The target was ribosomal RNA large subunit methyltransferase H from Coriobacteriia, or possibly one domain of it. Its site combined helices and loops, with aromatic and aliphatic side chains lying beside polar and charged ones.

Target sequence: MKFTVVAVGKLKERFWVDACAEYLKRLQPYAKTQVREIADIDPRKAGGVDGARDKEGTAICAEIEKLGADTHVVLLAIDGKERSSEGLSKRLDNLMLQGKSNFAFVIGGSDGVSDEVRKRANELLSFGPITLPHNLARVVLLEQLYRSQKISHGEPYHK

Starting minibinder, 80 residues: SKITKDEVEKLMSALLRAMLIYGLDAIKADKKLHIALVKAVNTGKQEDYRELFKQAYKFILANGVPISEEVDNIFKEAQQ

Every structure and every effect on binding described here came from computation, not from experiment.

At the start, binder helix 1 laid M12, L16 and L20 along the target's F15, W16, A19, Y23 and R26. Helix 2 set L24 against target V140 and Q144, while its D25 and K28 made hydrogen bonds. Helix 3 brought L37, V38 and V41 to target W16, I130, P133 and L136. Each mutant was compared with the baseline, the best design up to that point, and all changes were in the binder.

The first mutant combined V8L in helix 1 with N42S in helix 3, where the old residues grazed target F15 and P133, respectively. Modelled in the complex, it was seemingly a stronger binder, and it became the baseline. Both new residues remained just as peripheral, so the contacts did not explain the gain.

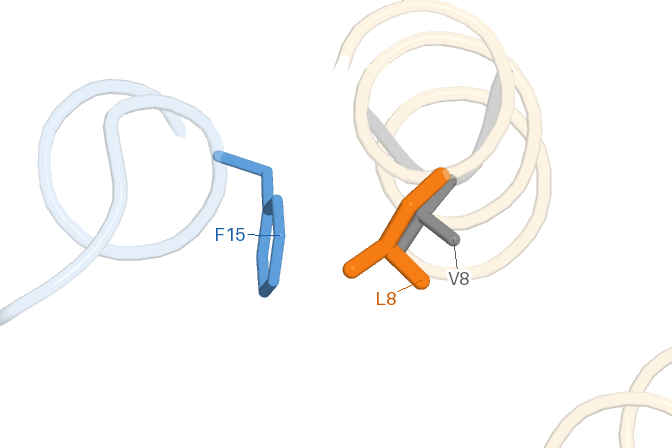
V8L beside target F15, with the old side chain in gray, the new one in orange and the target in blue. In every panel, a dashed line is a polar contact in that particular model; some don't hold up in repeat predictions, and the text doesn't count them.

D25S and L37K came together. Binder D25 had a hydrogen bond to target S85 and a salt bridge with R147, while binder L37 rested on target L136. Predicted binding was far worse than the baseline's. The mutant could not be placed reliably; losing the carboxylate, putting a charge against a leucine, or both could have been responsible.

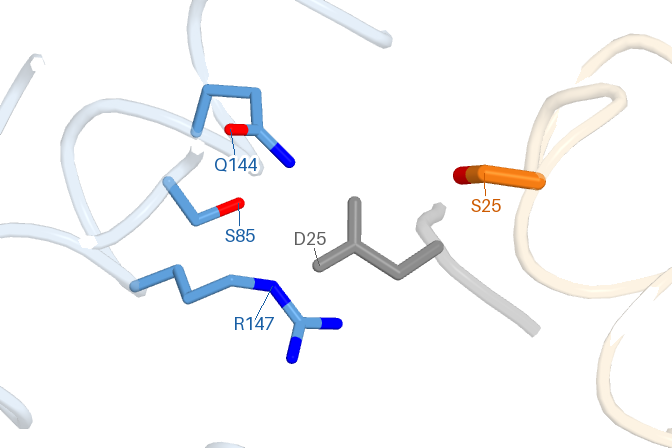
D25S with target S85, Q144 and R147.

L24R replaced the helix 2 leucine that lay against target V140 and Q144 and made a backbone hydrogen bond to E143. Computed affinity turned out much lower. No dependable binding mode emerged, probably because arginine brought a charge where the target's valine favored a nonpolar partner.

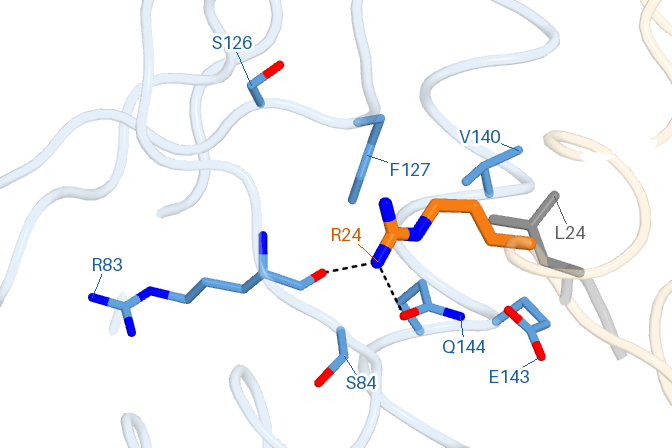
L24R among target F127, V140, E143 and Q144.

L16F altered the helix 1 leucine seated on target F15, W16 and A19. Relative to the baseline, predicted affinity decreased. The ring kept those partners and also reached target V139, so added contact did not guarantee improvement. Its rigid shape may have fitted less comfortably.

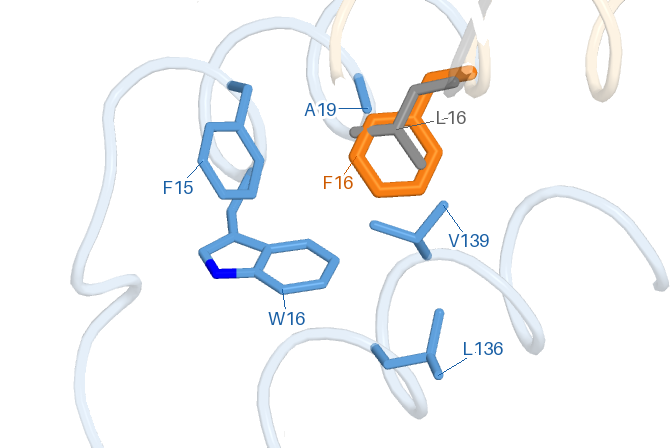
L16F with target F15, W16, A19 and V139.

L37R changed the helix 3 leucine that covered target L136. In the model, this was a much weaker binder. Its position on the target was uncertain, and the likely cost was shielding a charged group from water against a hydrophobic surface.

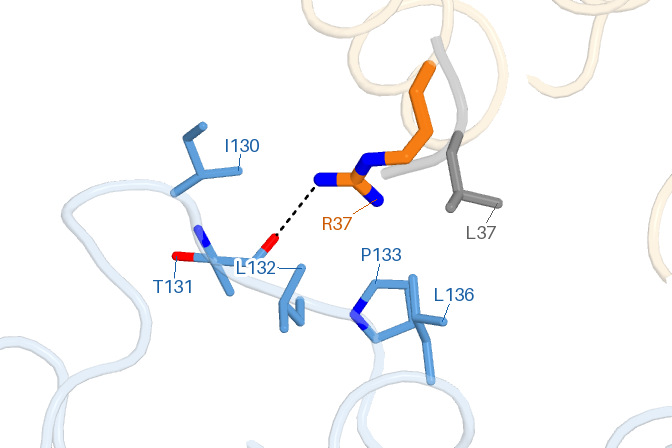
L37R near target I130, L132, P133 and L136.

V41M lengthened the helix 3 side chain that met target W16 and P133. Binding was predicted to fall far below the baseline's. Methionine touched the same residues, leaving no obvious explanation, although the space may have suited only a compact, branched side chain.

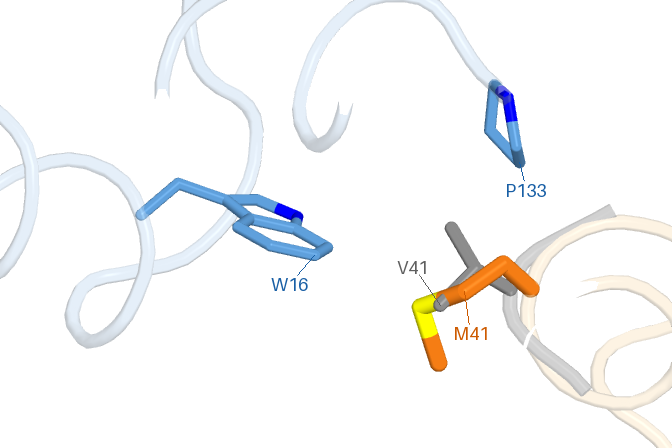
V41M against target W16 and P133.

G23Y added a side chain in the loop between binder helices 1 and 2, where glycine skimmed target E143, R147 and Y157. Modelled affinity came out far lower. No convincing complex formed. The ring may have lacked room, or the turn may have needed backbone angles that glycine adopts most easily.

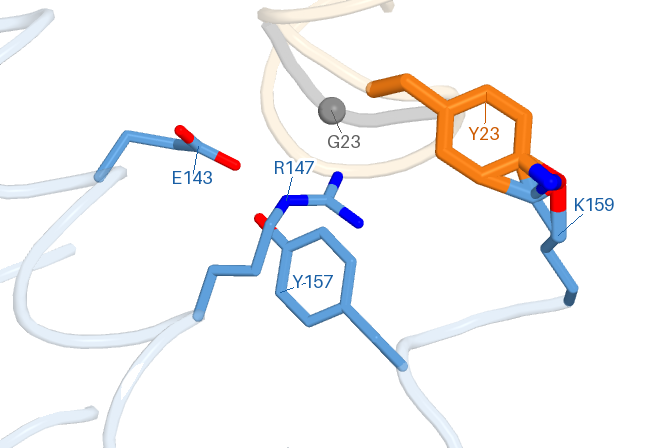
G23Y near target E143, R147, Y157 and K159.

L24K returned to the leucine lying on target V140 and Q144. Expected affinity decreased sharply. As with arginine, the binder found no reliable placement, suggesting that the nearby target E143 could not compensate for a positive charge at this contact.

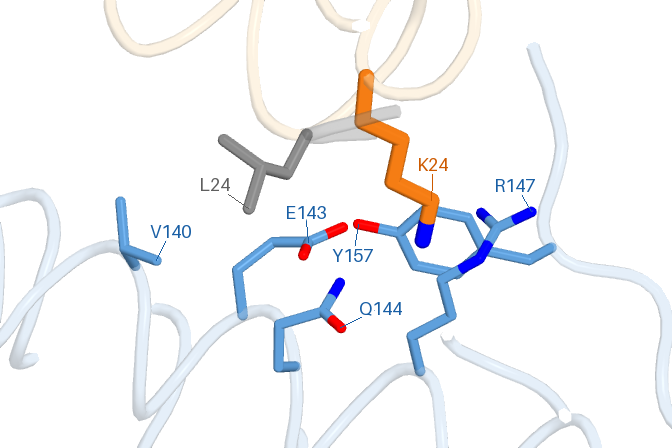
L24K laid onto the earlier design's pose, with target V140, E143 and Q144.

L16R and Y22F both lay in helix 1. The leucine had sat on target F15, W16 and A19, and the tyrosine had brushed target Y157 and K159. The modelled mutant appeared to bind far more weakly, and its orientation was unresolved. A charge in the aromatic patch seemed a likelier cause than the missing hydroxyl, but neither change was tested alone.

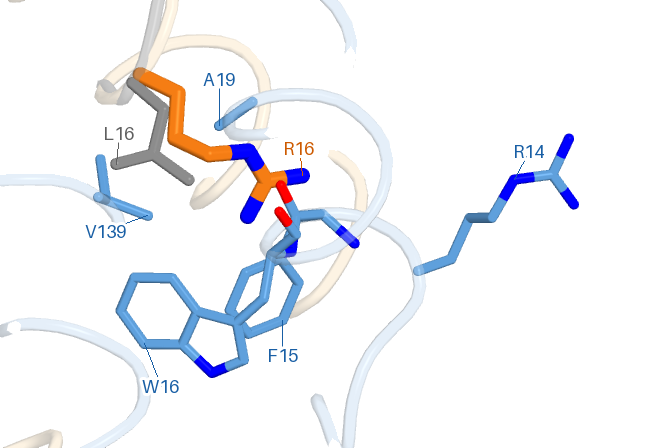
L16R superimposed on the earlier design's pose, with target F15, W16 and A19.

Y22E was paired with I35L in helix 3. The tyrosine had only marginal contact with target Y157 and K159, as did the isoleucine with target I130. Predicted binding was better than the baseline's, and both changes were carried forward. Binder L35 now packed against target I130, binder E22 just reached target R147, and binder D25 gained a hydrogen bond to the backbone of target S85. Closer packing or an acid near a basic residue could each have helped.

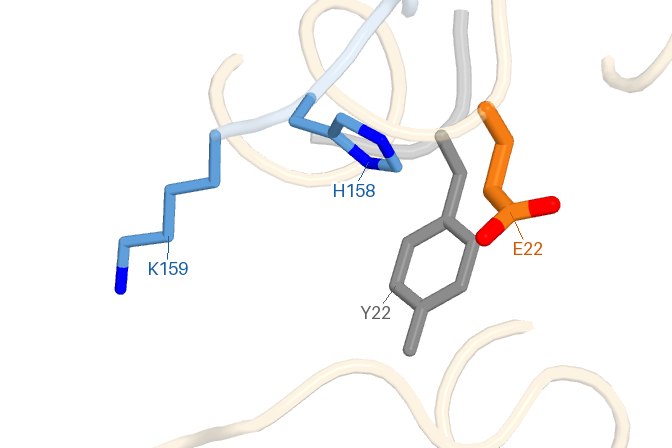
Y22E beside target H158 and K159.

K28F and L37I followed. The helix 2 lysine had a salt bridge with target E82 and a hydrogen bond to the backbone of F127, and the leucine lay on target L136. Computed affinity proved much lower. The phenylalanine only grazed target F127 and L132, and the isoleucine scarcely reached L136. The contacts just gained by binder D25 and L35 also vanished, so the loss probably reflected loosening in several places.

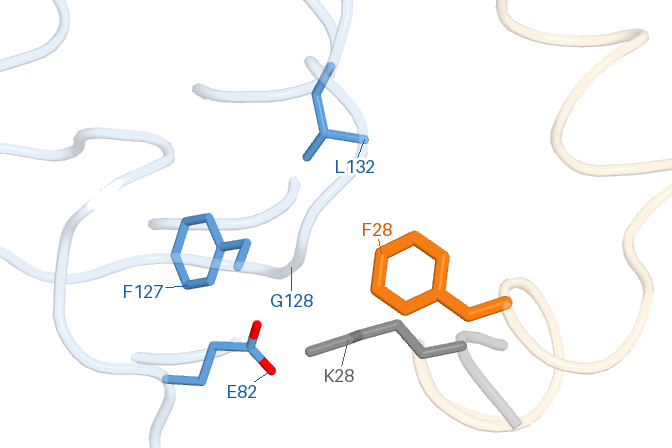
K28F with target E82, F127, G128 and L132.

D25N and V41A altered the aspartate bonded to the side chain and backbone of target S85, and the valine on target W16 and P133. Against the baseline, predicted affinity dropped steeply. Asparagine kept only the side-chain bond, alanine retained both partners, and binder K28 lost its salt bridge. New packing by binder L8, L20 and L24 apparently could not offset a thinner polar network, a smaller side chain at 41, or both.

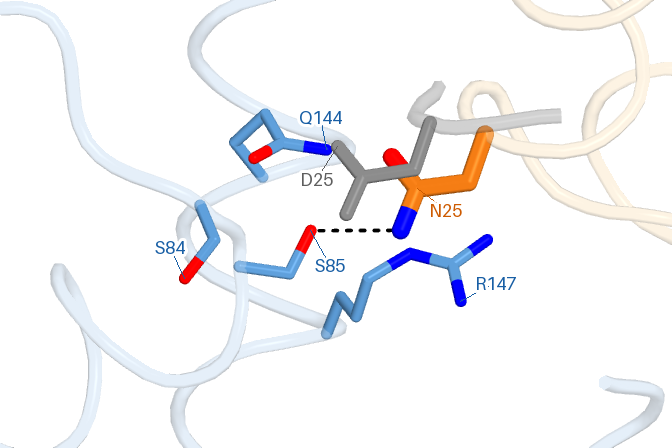
D25N among target S84, S85, Q144 and R147.

L24F and L37Y put rings in place of two leucines, one on target V140 and Q144, the other on target L136. As modelled, the mutant was seemingly a far weaker binder. Phenylalanine added target F127 and L132 to its partners, tyrosine stayed on L136, and binder E9 lost contact with target F15. Extra bulk may have shifted the binder, but this pair alone could not show which ring mattered.

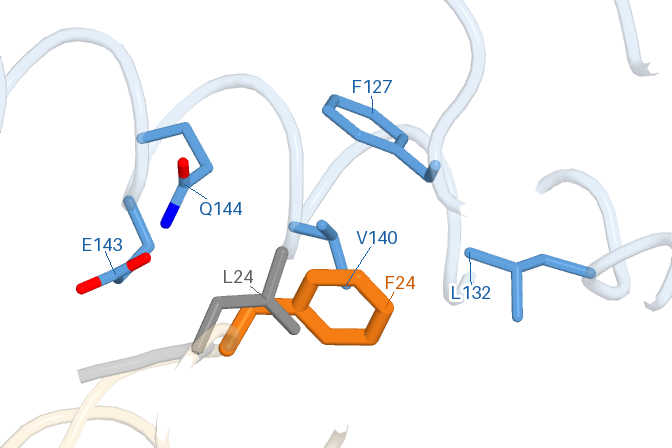
L24F with target F127, L132, V140 and Q144.

L20V was combined with L24F. Binder L20, in helix 1, had packed against target Y23, R26 and Y146, and binder L24 against target V140 and Q144. Predicted binding was on par with the baseline, which was kept. Valine lost target Y146 and phenylalanine lost Q144, though their backbone hydrogen bonds survived. Binder E22 gained a salt bridge with target K159, and binder D25 a hydrogen bond to target Q144, so gains and losses may have cancelled.

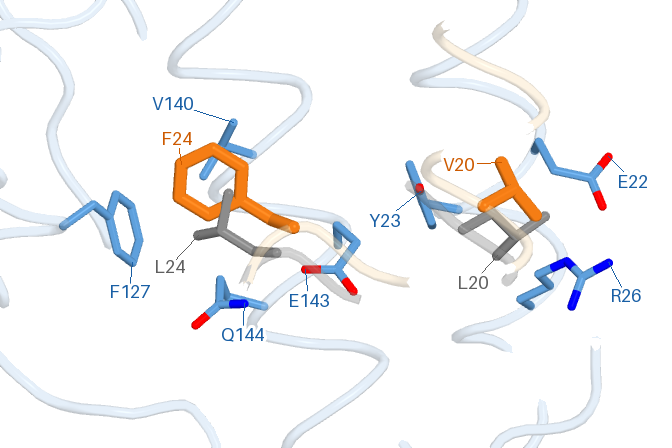
L20V and L24F with target Y23, R26, V140 and E143.

V38Y enlarged the helix 3 valine that leaned on target I130. Computed affinity turned out lower. Tyrosine kept that contact and added target L132, so no lost partner accounted for the result. A large ring with a polar tip perhaps suited this aliphatic loop less well.

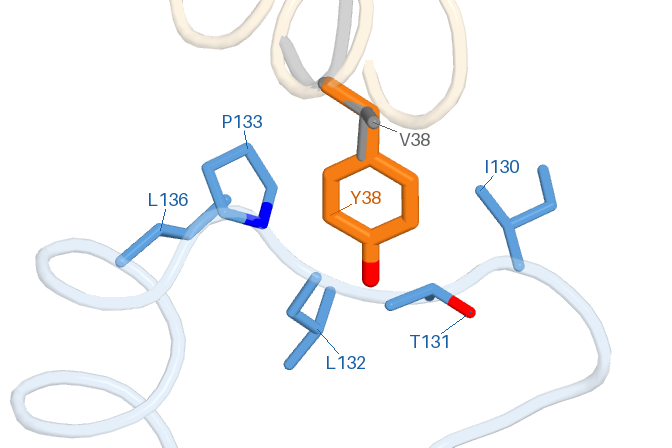
V38Y beside target I130, L132 and P133.

L24I and D25T changed neighbors in helix 2, the leucine on target V140 and Q144 and the aspartate bonded to target S85. Predicted affinity was maintained, and the baseline stayed. Isoleucine kept the leucine's contacts and added packing against target E143, whereas threonine made no hydrogen bond to S85 and binder K28 lost its salt bridge. The added packing may have made up for the polar losses.

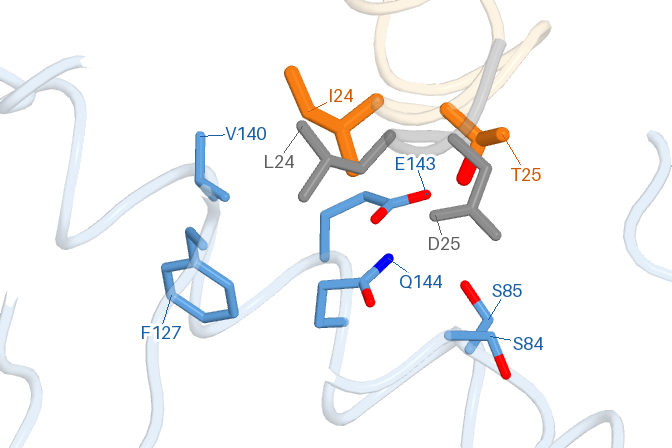
L24I and D25T with target S85, V140, E143 and Q144.

R17Y and S42L replaced a helix 1 arginine near the like-charged target R26 and a helix 3 serine at the edge of target P133. The modelled complex pointed to a much weaker binder. Tyrosine brushed target K159 and leucine settled on P133. Removing a repulsion and adding packing would ordinarily help, so the contacts left this result unexplained.

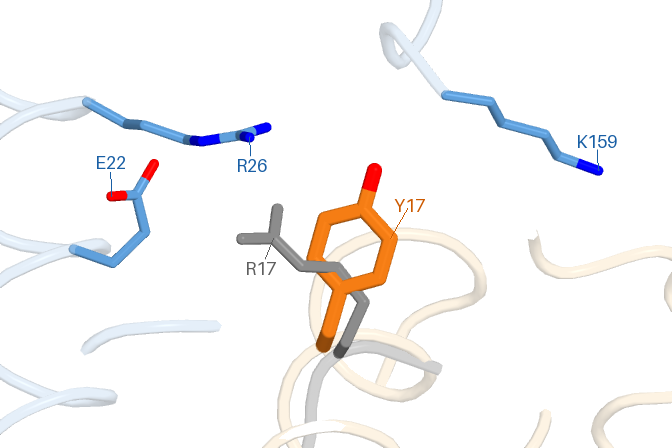
R17Y near target E22, R26 and K159.

L24F was then made alone, at the leucine touching target V140 and Q144. Predicted binding was better than the baseline's, and the change was kept. The ring spanned target L132 and V140, and the backbone bond to E143 remained. Binder M19 now met target V140, while binder D25 added contact with target S84 and a hydrogen bond to Q144. The ring probably filled this hydrophobic space more fully. By comparison, L37Y and L20V appeared to have been the liabilities in the earlier pairs.

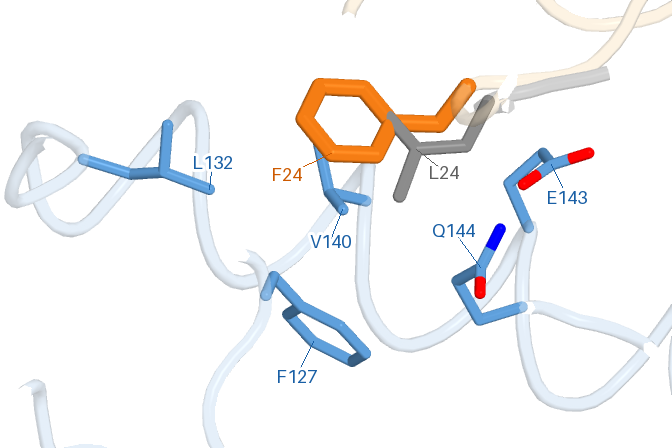
L24F among target F127, L132, V140 and E143.

K28Y replaced the lysine that bonded to target E82 and the backbone of F127. Computed affinity was essentially unchanged, and the change was not adopted. Tyrosine hydrogen-bonded to target E82 and lay against G128 and P129, while binder F24 lost target L132 and binder H34 lost target I130. The hydroxyl and ring plausibly made up for what was given away.

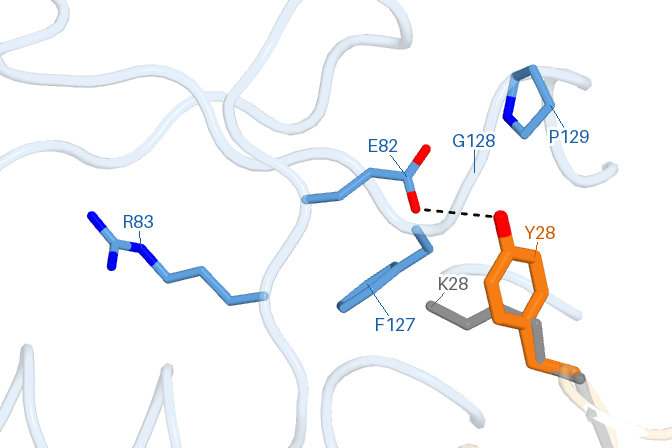
K28Y with target E82, F127, G128 and P129.

The best design overall carried V8L, Y22E, L24F, I35L and N42S, and was predicted to bind far better than the start, with a confidently modelled interface.

Final sequence: SKITKDELEKLMSALLRAMLIEGFDAIKADKKLHLALVKAVSTGKQEDYRELFKQAYKFILANGVPISEEVDNIFKEAQQ

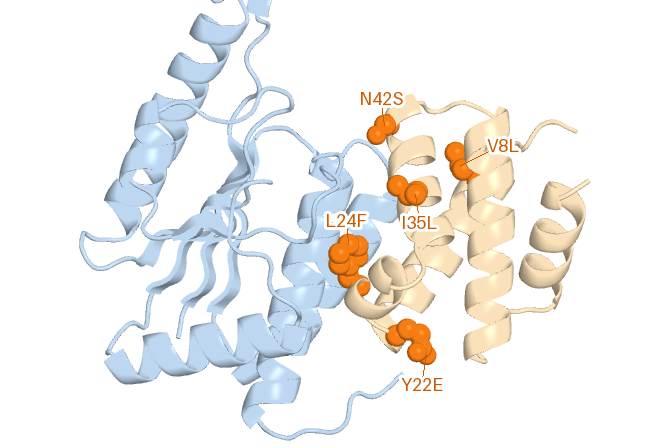
The whole final complex, with the target in pale blue, the binder in pale orange and the side chains that differ from the start as orange spheres.

Taken together, the predictions favored hydrophobic side chains of closely matched size. Binder position 24 did best with phenylalanine against target L132 and V140, and also accepted leucine or, in a paired change, isoleucine. In binder helix 1, leucine was preferred at 16, on target F15, W16 and A19, and at 20, on target Y23, R26 and Y146. In binder helix 3, the favored set was leucine at 37 on target L136, leucine at 35 and valine at 38 on target I130, and valine at 41 on target W16 and P133.

Beside this core, the predictions favored polar partners for target S85 and E82, supplied by binder D25 and K28, although tyrosine served at 28 and threonine was tolerated at 25 alongside L24I. They argued against positive charge at binder positions 24 and 37, and probably 16, against bulkier residues at 16, 37, 38 and 41, and against a large side chain in place of the binder's G23.